Design review: an antibody Fv against a chalcone isomerase family protein

The target was a chalcone isomerase family protein from an unclassified Thiomonas, possibly just one domain of it.

Target sequence: MAASTSSSSPCVGRAERQARRGALLDGLACMVWPAFVPRARASVEAGHGAPACVARALPGARLSGSAELRWWGLDIYRAWLWVGPHGLDTSRLGAQAFALELRYARSLRGRDIADKSAELIARLGLGSPAQRRAWHASMRAMFPDVHAGDTLVGLYRPQPQGGGRSRFVFDGRVVGDIEGQDFAQAFFSIWLSPRTSEPALRQALLAGVEQAR

Starting Fv, numbered sequentially along each chain: VH: DVQLQESGPSLVKPSQTLSLTCSVTGDSIALNDWSWIRKFPGNRLEYMGYVYFSGEIYYNPSLKSRISITRDTSKNQYYLDLNSVTTEDTATYYCANGHGVYWGQGTLVTVSA VL: DIVLTQSPATLSVTPGNSVSLSCRASQSIDVDLHWYQQKSHESPRLLIKYTDQLESGIPSRFRGRGRGTRFRLSINSVETEDFGMYFCQQSFDYPYTFGGGTKLEIK

Backbone model:
Amino acid sequence: MAASTSSSSPCVGRAERQARRGALLDGLACMVWPAFVPRARASVEAGHGAPACVARALPGARLSGSAELRWWGLDIYRAWLWVGPHGLDTSRLGAQAFALELRYARSLRGRDIADKSAELIARLGLGSPAQRRAWHASMRAMFPDVHAGDTLVGLYRPQPQGGGRSRFVFDGRVVGDIEGQDFAQAFFSIWLSPRTSEPALRQALLAGVEQAR
Amino acid sequence: DVQLQESGPSLVKPSQTLSLTCSVTGDSIALNDWSWIRKFPGNRLEYMGYVYFSGEIYYNPSLKSRISITRDTSKNQYYLDLNSVTTEDTATYYCANGHGVYWGQGTLVTVSA
Amino acid sequence: DIVLTQSPATLSVTPGNSVSLSCRASQSIDVDLHWYQQKSHESPRLLIKYTDQLESGIPSRFRGRGRGTRFRLSINSVETEDFGMYFCQQSFDYPYTFGGGTKLEIK
């Protein structure tokens, strides 16, 4: 009885690669990727003015610096740091008003931006576990989905009695506020802490406040 | 499905302490911001105080040394104590979340001898 | 404290007509102005946040506008369920404050 032998060497499943598209790996790439030479260190966009929400919230706002964040050669966003007339001390972010303006170069889901931000705050060791959970929930509730060309501004203003408020503005519309100096120190440290995962981005953003401050 | 409910006395004598409880269901008190607001006769509304999820608290300066707001996260409740009340503290007292989306039903407290 | 002045104190309107309520701030509050409705024996209900953002579940006949010191709430084609008190509230600086209210009543 001749045995029919079916030998099959299955080609390894190349079809599974579509389930792992790069978009699922990309979350909020601004927090994890190495630095680069900031291409647009203010000279390419010399006429770039403060967004209206920044100009109203920070009388006398001035540009400290700007830079692009790239990952694997892909532009993710361009960032601008706006400071008040007295500059910014990054060891005490909750003490001074400032704004971080991001113009995205690609689509990201708001929930992925919030999840990555929470992860990076935790890696910096900032906030208690309860604070981080509450911050994470707030960011997930308010951060919008973004597409190329969209602008998200994080605006911080201290309050006279202590404390302060971080405001998020998407294309000119307020999408939420998060109260507290602790949140501002934690969230904006993603870009501005000496322990940031993106030290060249930090250096470019802080160029206008002089490192001796 | 977040719900808040005030409870406490409806009548308090002058110079005593007014103590109210807000019971919260459908949300965790530790993960949100909360406030106490009162409405006087004549429809004037006043924020009394605001507690952040961080535990930071802002009190209305007009109430500064008389007011205390505290939380018990294990009971999912937060509290108002207002010391040394006078008849001018007669009002309907509300608890609310920090963004003003969810309010309790309100409890009328009368301060009278 | 930031004072919010609402006018008029009372509006009488026939259902189906439109109204506009004013709120003026004693200093610039940018867009940090919110509108509440309160009917008799009910708690305040948030209608509009940050000047012009309609809260979830609020009918589109409610609209807000303004910036700085001058704000308005419009109700197009008032319905019978719209009668009651309307308050503006600012969240620009502590303490947060409310306006004195506008009563919307049936003509």

All structures and binding outcomes here came from prediction, not from measurement.

Mutant 1. VH S54D, in CDR-H2, seemed in prediction to diminish affinity. The swap replaced a small hydroxyl side chain with a carboxylate. Neither the starting design nor the mutant could be placed reliably on the target, so no contact explained the drop. The starting design remained the incumbent.

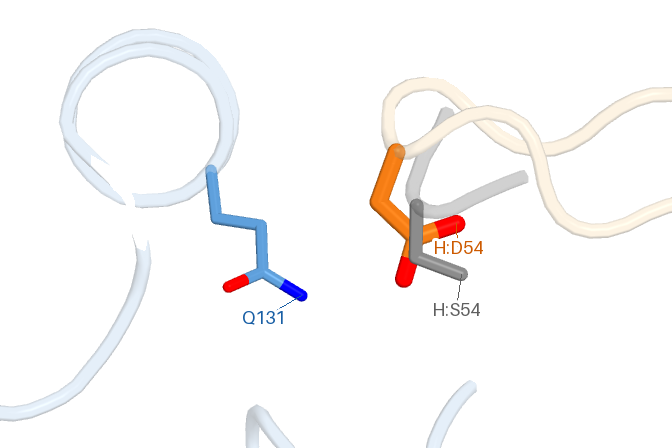
VH S54D near target Q131, with the old side chain in gray, the new one in orange and target residues in blue. Here and below, any dashes link polar atoms that lie close in one sampled model; the text follows the consensus of the predictions, so the two can differ.

Mutant 2. For VH D33Y, in CDR-H1, the predicted change in binding was an increase. The Fv now had a credible pose, in which Y33 lay against target E179 and hydrogen-bonded to its backbone. An aspartate there might have been repelled by the glutamate, whereas tyrosine offered a neutral ring and a hydroxyl. This mutant became the incumbent.

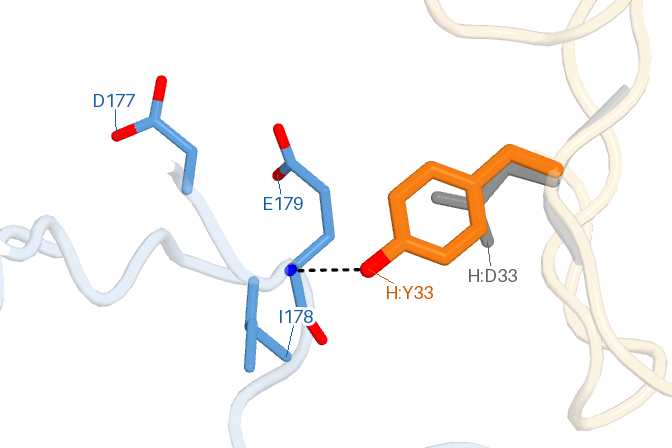
VH D33Y with target D177, I178 and E179.

Mutant 3. With VL F92E and Y94I included, the binder was expected to underperform the incumbent by a wide margin. In CDR-L3, F92 had rested on target R157 and Y94 on target Q159; without them, the pose became uncertain. Flat rings suit the long side chains of arginine and glutamine, and a glutamate and a branched aliphatic residue apparently made poor substitutes. The two effects could not be separated, and neither swap was kept.

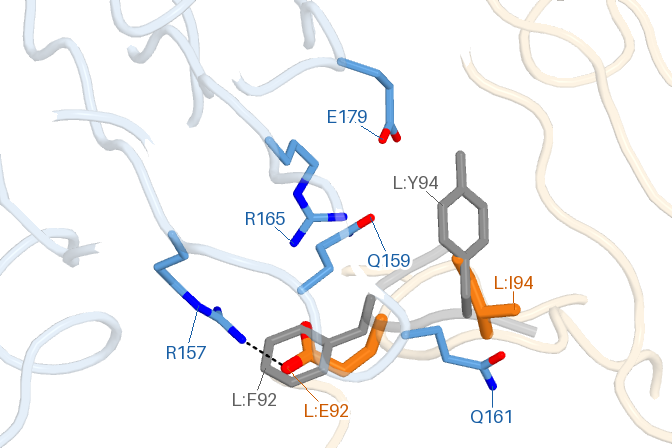
VL F92E and Y94I with target R157, Q159, Q161, R165 and E179.

Mutant 4. With VL S91R, F92L and Y96S in place, the modelled target was engaged far worse than by the incumbent. These CDR-L3 positions had supplied a backbone hydrogen bond from S91 to target R165, the F92 ring on target R157, and a hydrogen bond from Y96 to target E179. No dependable pose survived. R91 may have brought bulk and positive charge too near the target's arginines, L92 lacked a ring, and S96 was probably too short to reach the glutamate. Any of these could have contributed, and all were dropped.

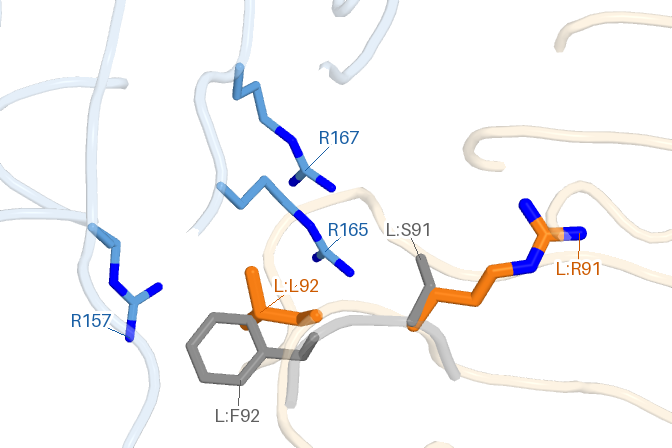
VL F92L and S91R with target R157, R165 and R167.

Mutant 5. Prediction placed VH F53Y, in CDR-H2, level with the incumbent. F53 had sat against target A134 and W135, on a helix. Y53 kept that packing and added hydrogen bonds to target W135 and the backbone of target E179. The extra bonds brought no evident gain, perhaps because they only repaid the cost of taking a hydroxyl out of water. The incumbent stood.

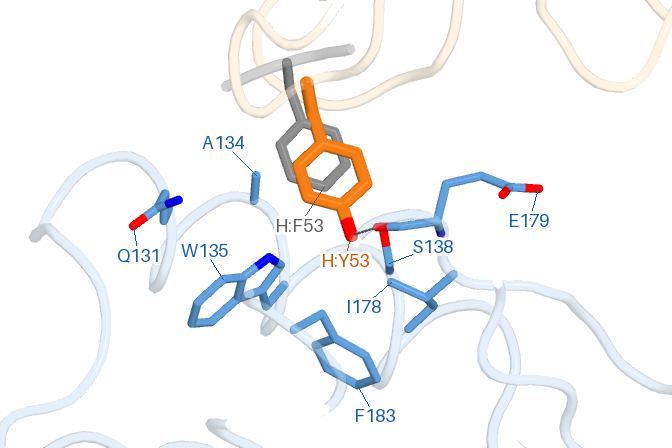
VH F53Y among target residues including A134, W135 and E179.

Mutant 6. The VL D93N variant was predicted to bind far more avidly than the incumbent. D93, in CDR-L3, had formed a salt bridge with target R157 and leaned on target P160. N93 stayed against the proline and hydrogen-bonded to the arginine instead. Elsewhere, VL Y94 gained a backbone hydrogen bond to target Q159, VL Y50 met target D177 and VH F53 met target Q131, while VH Y52 lost its hydrogen bond to target E179.

Giving up a salt bridge is not an obvious route to a large gain. The neutral amide may have been easier to bury while still satisfying the arginine, letting the loop settle more closely. This mutant became the incumbent.

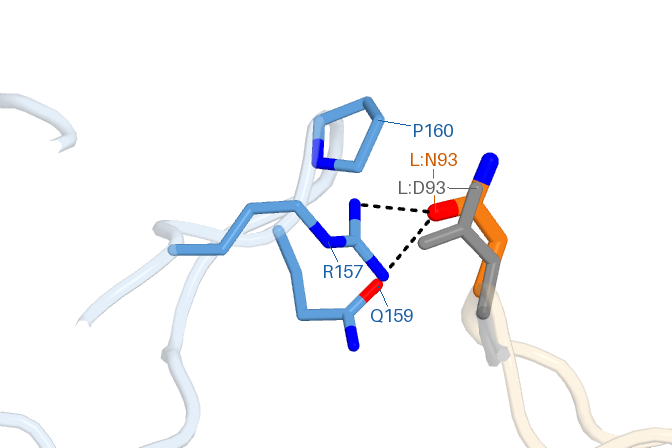
VL D93N with target R157, Q159 and P160.

Mutant 7. VH Y33P with VL N93L appeared to diminish predicted affinity sharply. P33 made no lasting contact where the tyrosine had covered target E179. L93 still touched target P160 but could not hydrogen-bond to target R157. Backbone hydrogen bonds from VL F92 to target R157 and from VL Y94 to target Q159 also disappeared, as did VH F53's contact with target Q131. A new contact between VL Y94 and target Q161 did not compensate. Both swaps disturbed positions that had earlier brought gains, so either might have been responsible. Neither was kept.

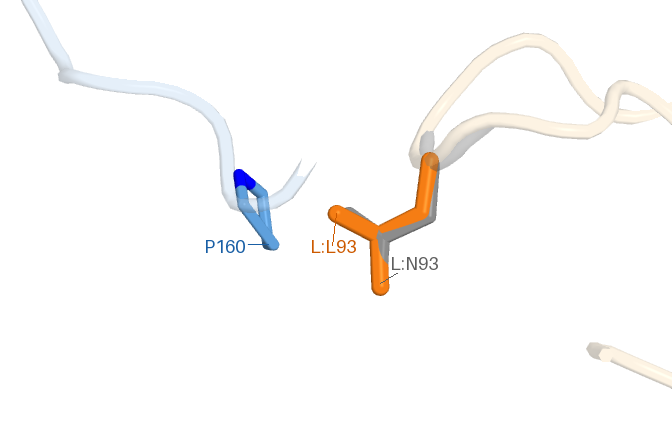
VL N93L beside target P160, with the old binder laid onto the new pose.

Mutant 8. For VL D30N, in CDR-L1, the computed change in binding was a decrease. D30 had formed a salt bridge with target R56, which N30 only grazed. The pose moved, and VH F53 came away from target Q131. Unlike at VL 93, an amide did not stand in for the acid, suggesting that the charge itself helped hold this part of the interface. D30 stayed.

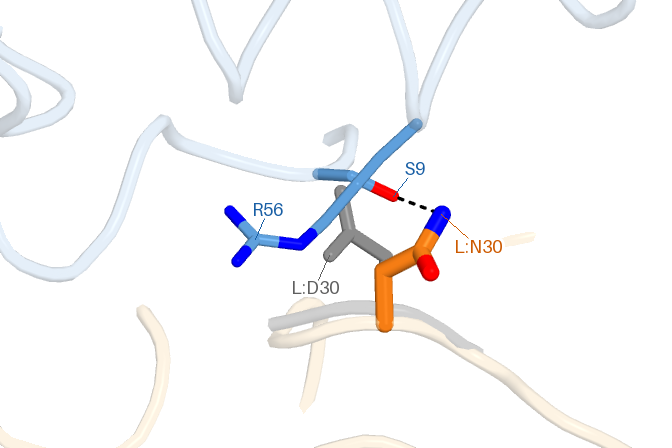
VL D30N with target S9 and R56, with the old binder laid onto the new pose.

Mutant 9. Carrying VL F92W, the binder was expected to track the incumbent closely. W92 preserved the packing on target R157 and the backbone hydrogen bonds to target R157 and Q159. Its larger ring also reached target A57, and VL D30 now packed against target R56. The site evidently had room for a bigger aromatic, but the added surface was not enough to displace the incumbent.

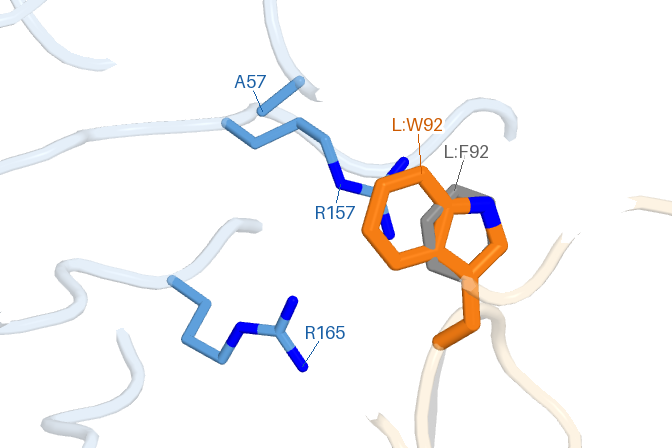
VL F92W with target A57, R157 and R165.

Mutant 10. With VL Y50F, D52W and N93Y in place, predicted engagement of the target was far worse than the incumbent's. In CDR-L2, F50 kept contact with target V174 and reached target R167, but lost the tyrosine's packing and hydrogen bond with target D177. W52 merely lay against target R173, where D52 had made a salt bridge. Y93 retained target P160 but lost the hydrogen bond to target R157, and VH F53 left target Q131. Each swap gave up a polar interaction, which plausibly explained the loss without singling out one position. All were discarded.

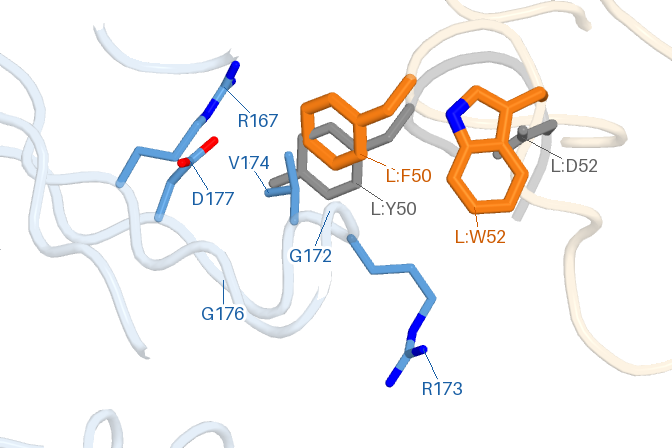
VL Y50F and D52W among target residues including R167, R173, V174 and D177.

Mutant 11. Modelling placed VL V31I with F92W above the incumbent. In CDR-L1, V31 had only brushed target R167 and V174; I31 did the same and also brushed target R56. W92 kept the phenylalanine's contacts with target R157 and Q159. VL D30 gained packing on target R56 and VL Y50 on target R167, while VH F53 lost target Q131. Since F92W alone had made no difference to the same incumbent, the gain pointed to I31, alone or in concert with W92. Its slight contacts explained little, though it may have helped seat its neighbours. The pair entered the new incumbent.

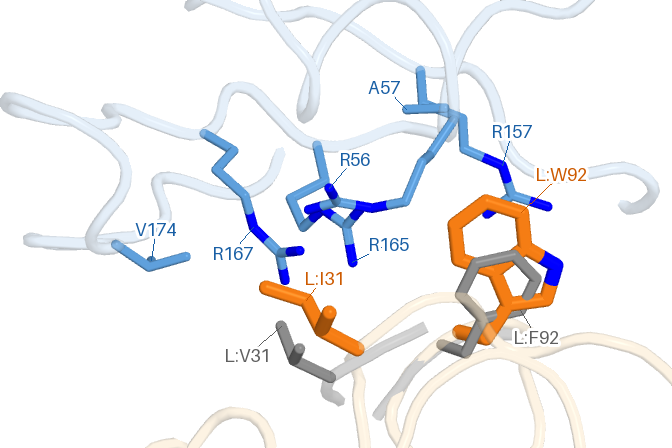
VL F92W and V31I among target residues including R56, R157, R167 and V174.

Mutant 12. The variant with VH Y52S, F53Y and E56K, all in CDR-H2, was predicted to bind about as well as the incumbent. S52 lost the tyrosine's packing on target E179. Y53 kept target A134 and W135, added target I178, and hydrogen-bonded to W135 and the E179 backbone. K56 removed the like-charge approach of E56 to target D182 but found no steady partner. Gains and losses may have cancelled, or these contacts may have mattered little. The incumbent was unchanged.

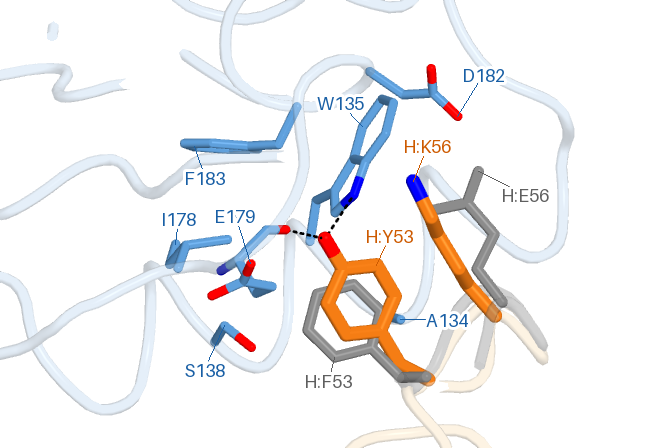
VH F53Y and E56K among target residues including A134, W135, E179 and D182.

Mutant 13. VH F53Y, S54D and G98Y together seemed to enhance predicted affinity. In CDR-H3, where glycine had made no steady contact, Y98 packed against target E179 and hydrogen-bonded to it. The pose shifted: Y53 moved from target A134 and W135 to lie against and hydrogen-bond with target Q131. VH Y52 left E179 and took over the vacated helix surface, adding a hydrogen bond to the A134 backbone. D54 made no lasting contact, where serine had grazed Q131. VH L31 lost A134, and VH E56 moved clear of target D182.

Y98 was a tempting explanation, since F53Y alone had been neutral and S54D alone unfavorable. Those tests used earlier designs, however, and G98Y was never isolated. All three swaps were carried into the new incumbent.

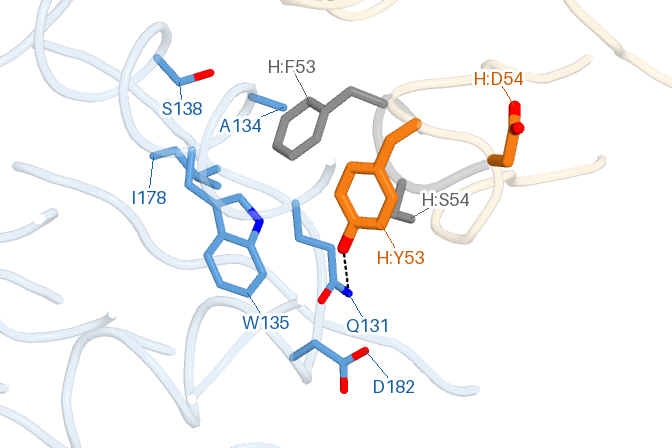
VH F53Y and S54D among target residues including Q131, A134, W135 and S138.

Mutant 14. With VL D32N included, the binder was expected to fall far short of the incumbent. D32, in CDR-L1, had made salt bridges with both target R165 and R167, and the mutant could no longer be placed with confidence. Asparagine is nearly the same size as aspartate, so the loss most likely reflected the missing charge between the arginines. D32 was retained.

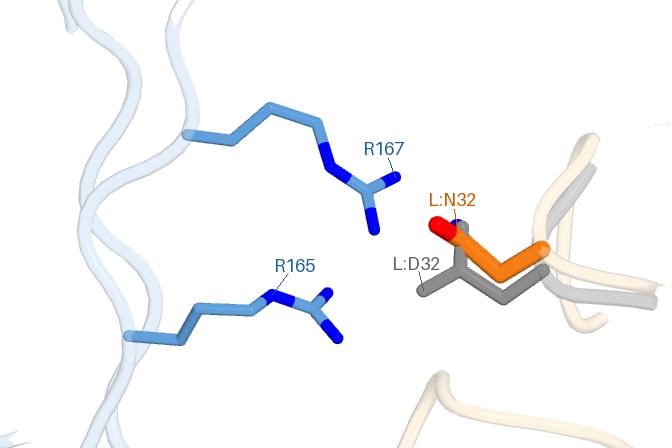
VL D32N with target R165 and R167, with the mutant laid onto the earlier design's pose.

The best design was mutant 13, carrying VH D33Y, F53Y, S54D and G98Y and VL V31I, F92W and D93N. It had a confident modelled interface and was predicted to bind far better than the starting design.

Final Fv: VH: DVQLQESGPSLVKPSQTLSLTCSVTGDSIALNYWSWIRKFPGNRLEYMGYVYYDGEIYYNPSLKSRISITRDTSKNQYYLDLNSVTTEDTATYYCANYHGVYWGQGTLVTVSA VL: DIVLTQSPATLSVTPGNSVSLSCRASQSIDIDLHWYQQKSHESPRLLIKYTDQLESGIPSRFRGRGRGTRFRLSINSVETEDFGMYFCQQSWNYPYTFGGGTKLEIK

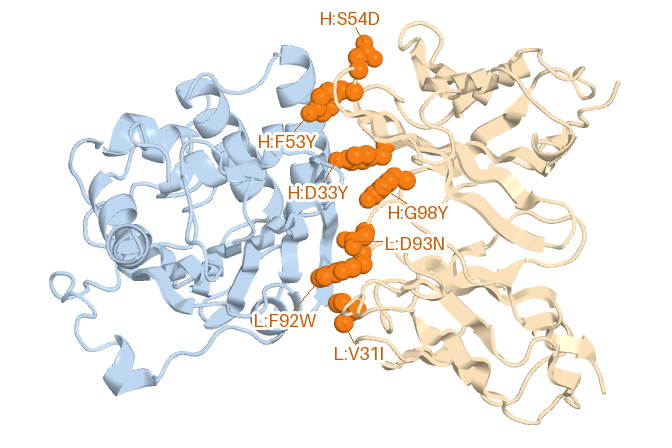
The whole final complex, with the target in pale blue, the binder in pale orange and the side chains that differ from the start as orange spheres.

The predictions favored acids in CDR-L1 facing the target's arginines: VL D32 against R165 and R167, and VL D30 against R56, even with VL R67 close to that same arginine. At target R157 and P160 they preferred a neutral asparagine at VL 93. Beside it, an aromatic at VL 92, with isoleucine at VL 31 in the best version, lay on R157, while the CDR-L3 backbone hydrogen-bonded to target R157, Q159, Q161 and R165.

Around the target's acids, the predictions favored tyrosines, which can both pack and hydrogen-bond. VH Y33 and Y98 and VL Y94 and Y96 surrounded target E179, and VL Y50 bonded to target D177 while resting on R167 and V174. VL Q53 met target R173 and V174. The target helix from Q131 to S138 was covered by VH L31, Y52 and Y53, though CDR-H2 tolerated some change.

The predictions argued most directly against neutralizing VL D32 or D30, and against an aspartate at VH 33 or VL 93. With less certainty, because the swaps came in groups, they also disfavored removing the CDR-L3 rings, placing an arginine at VL 91, or trading polar contacts at VL 50, 52 and 93 for packing alone.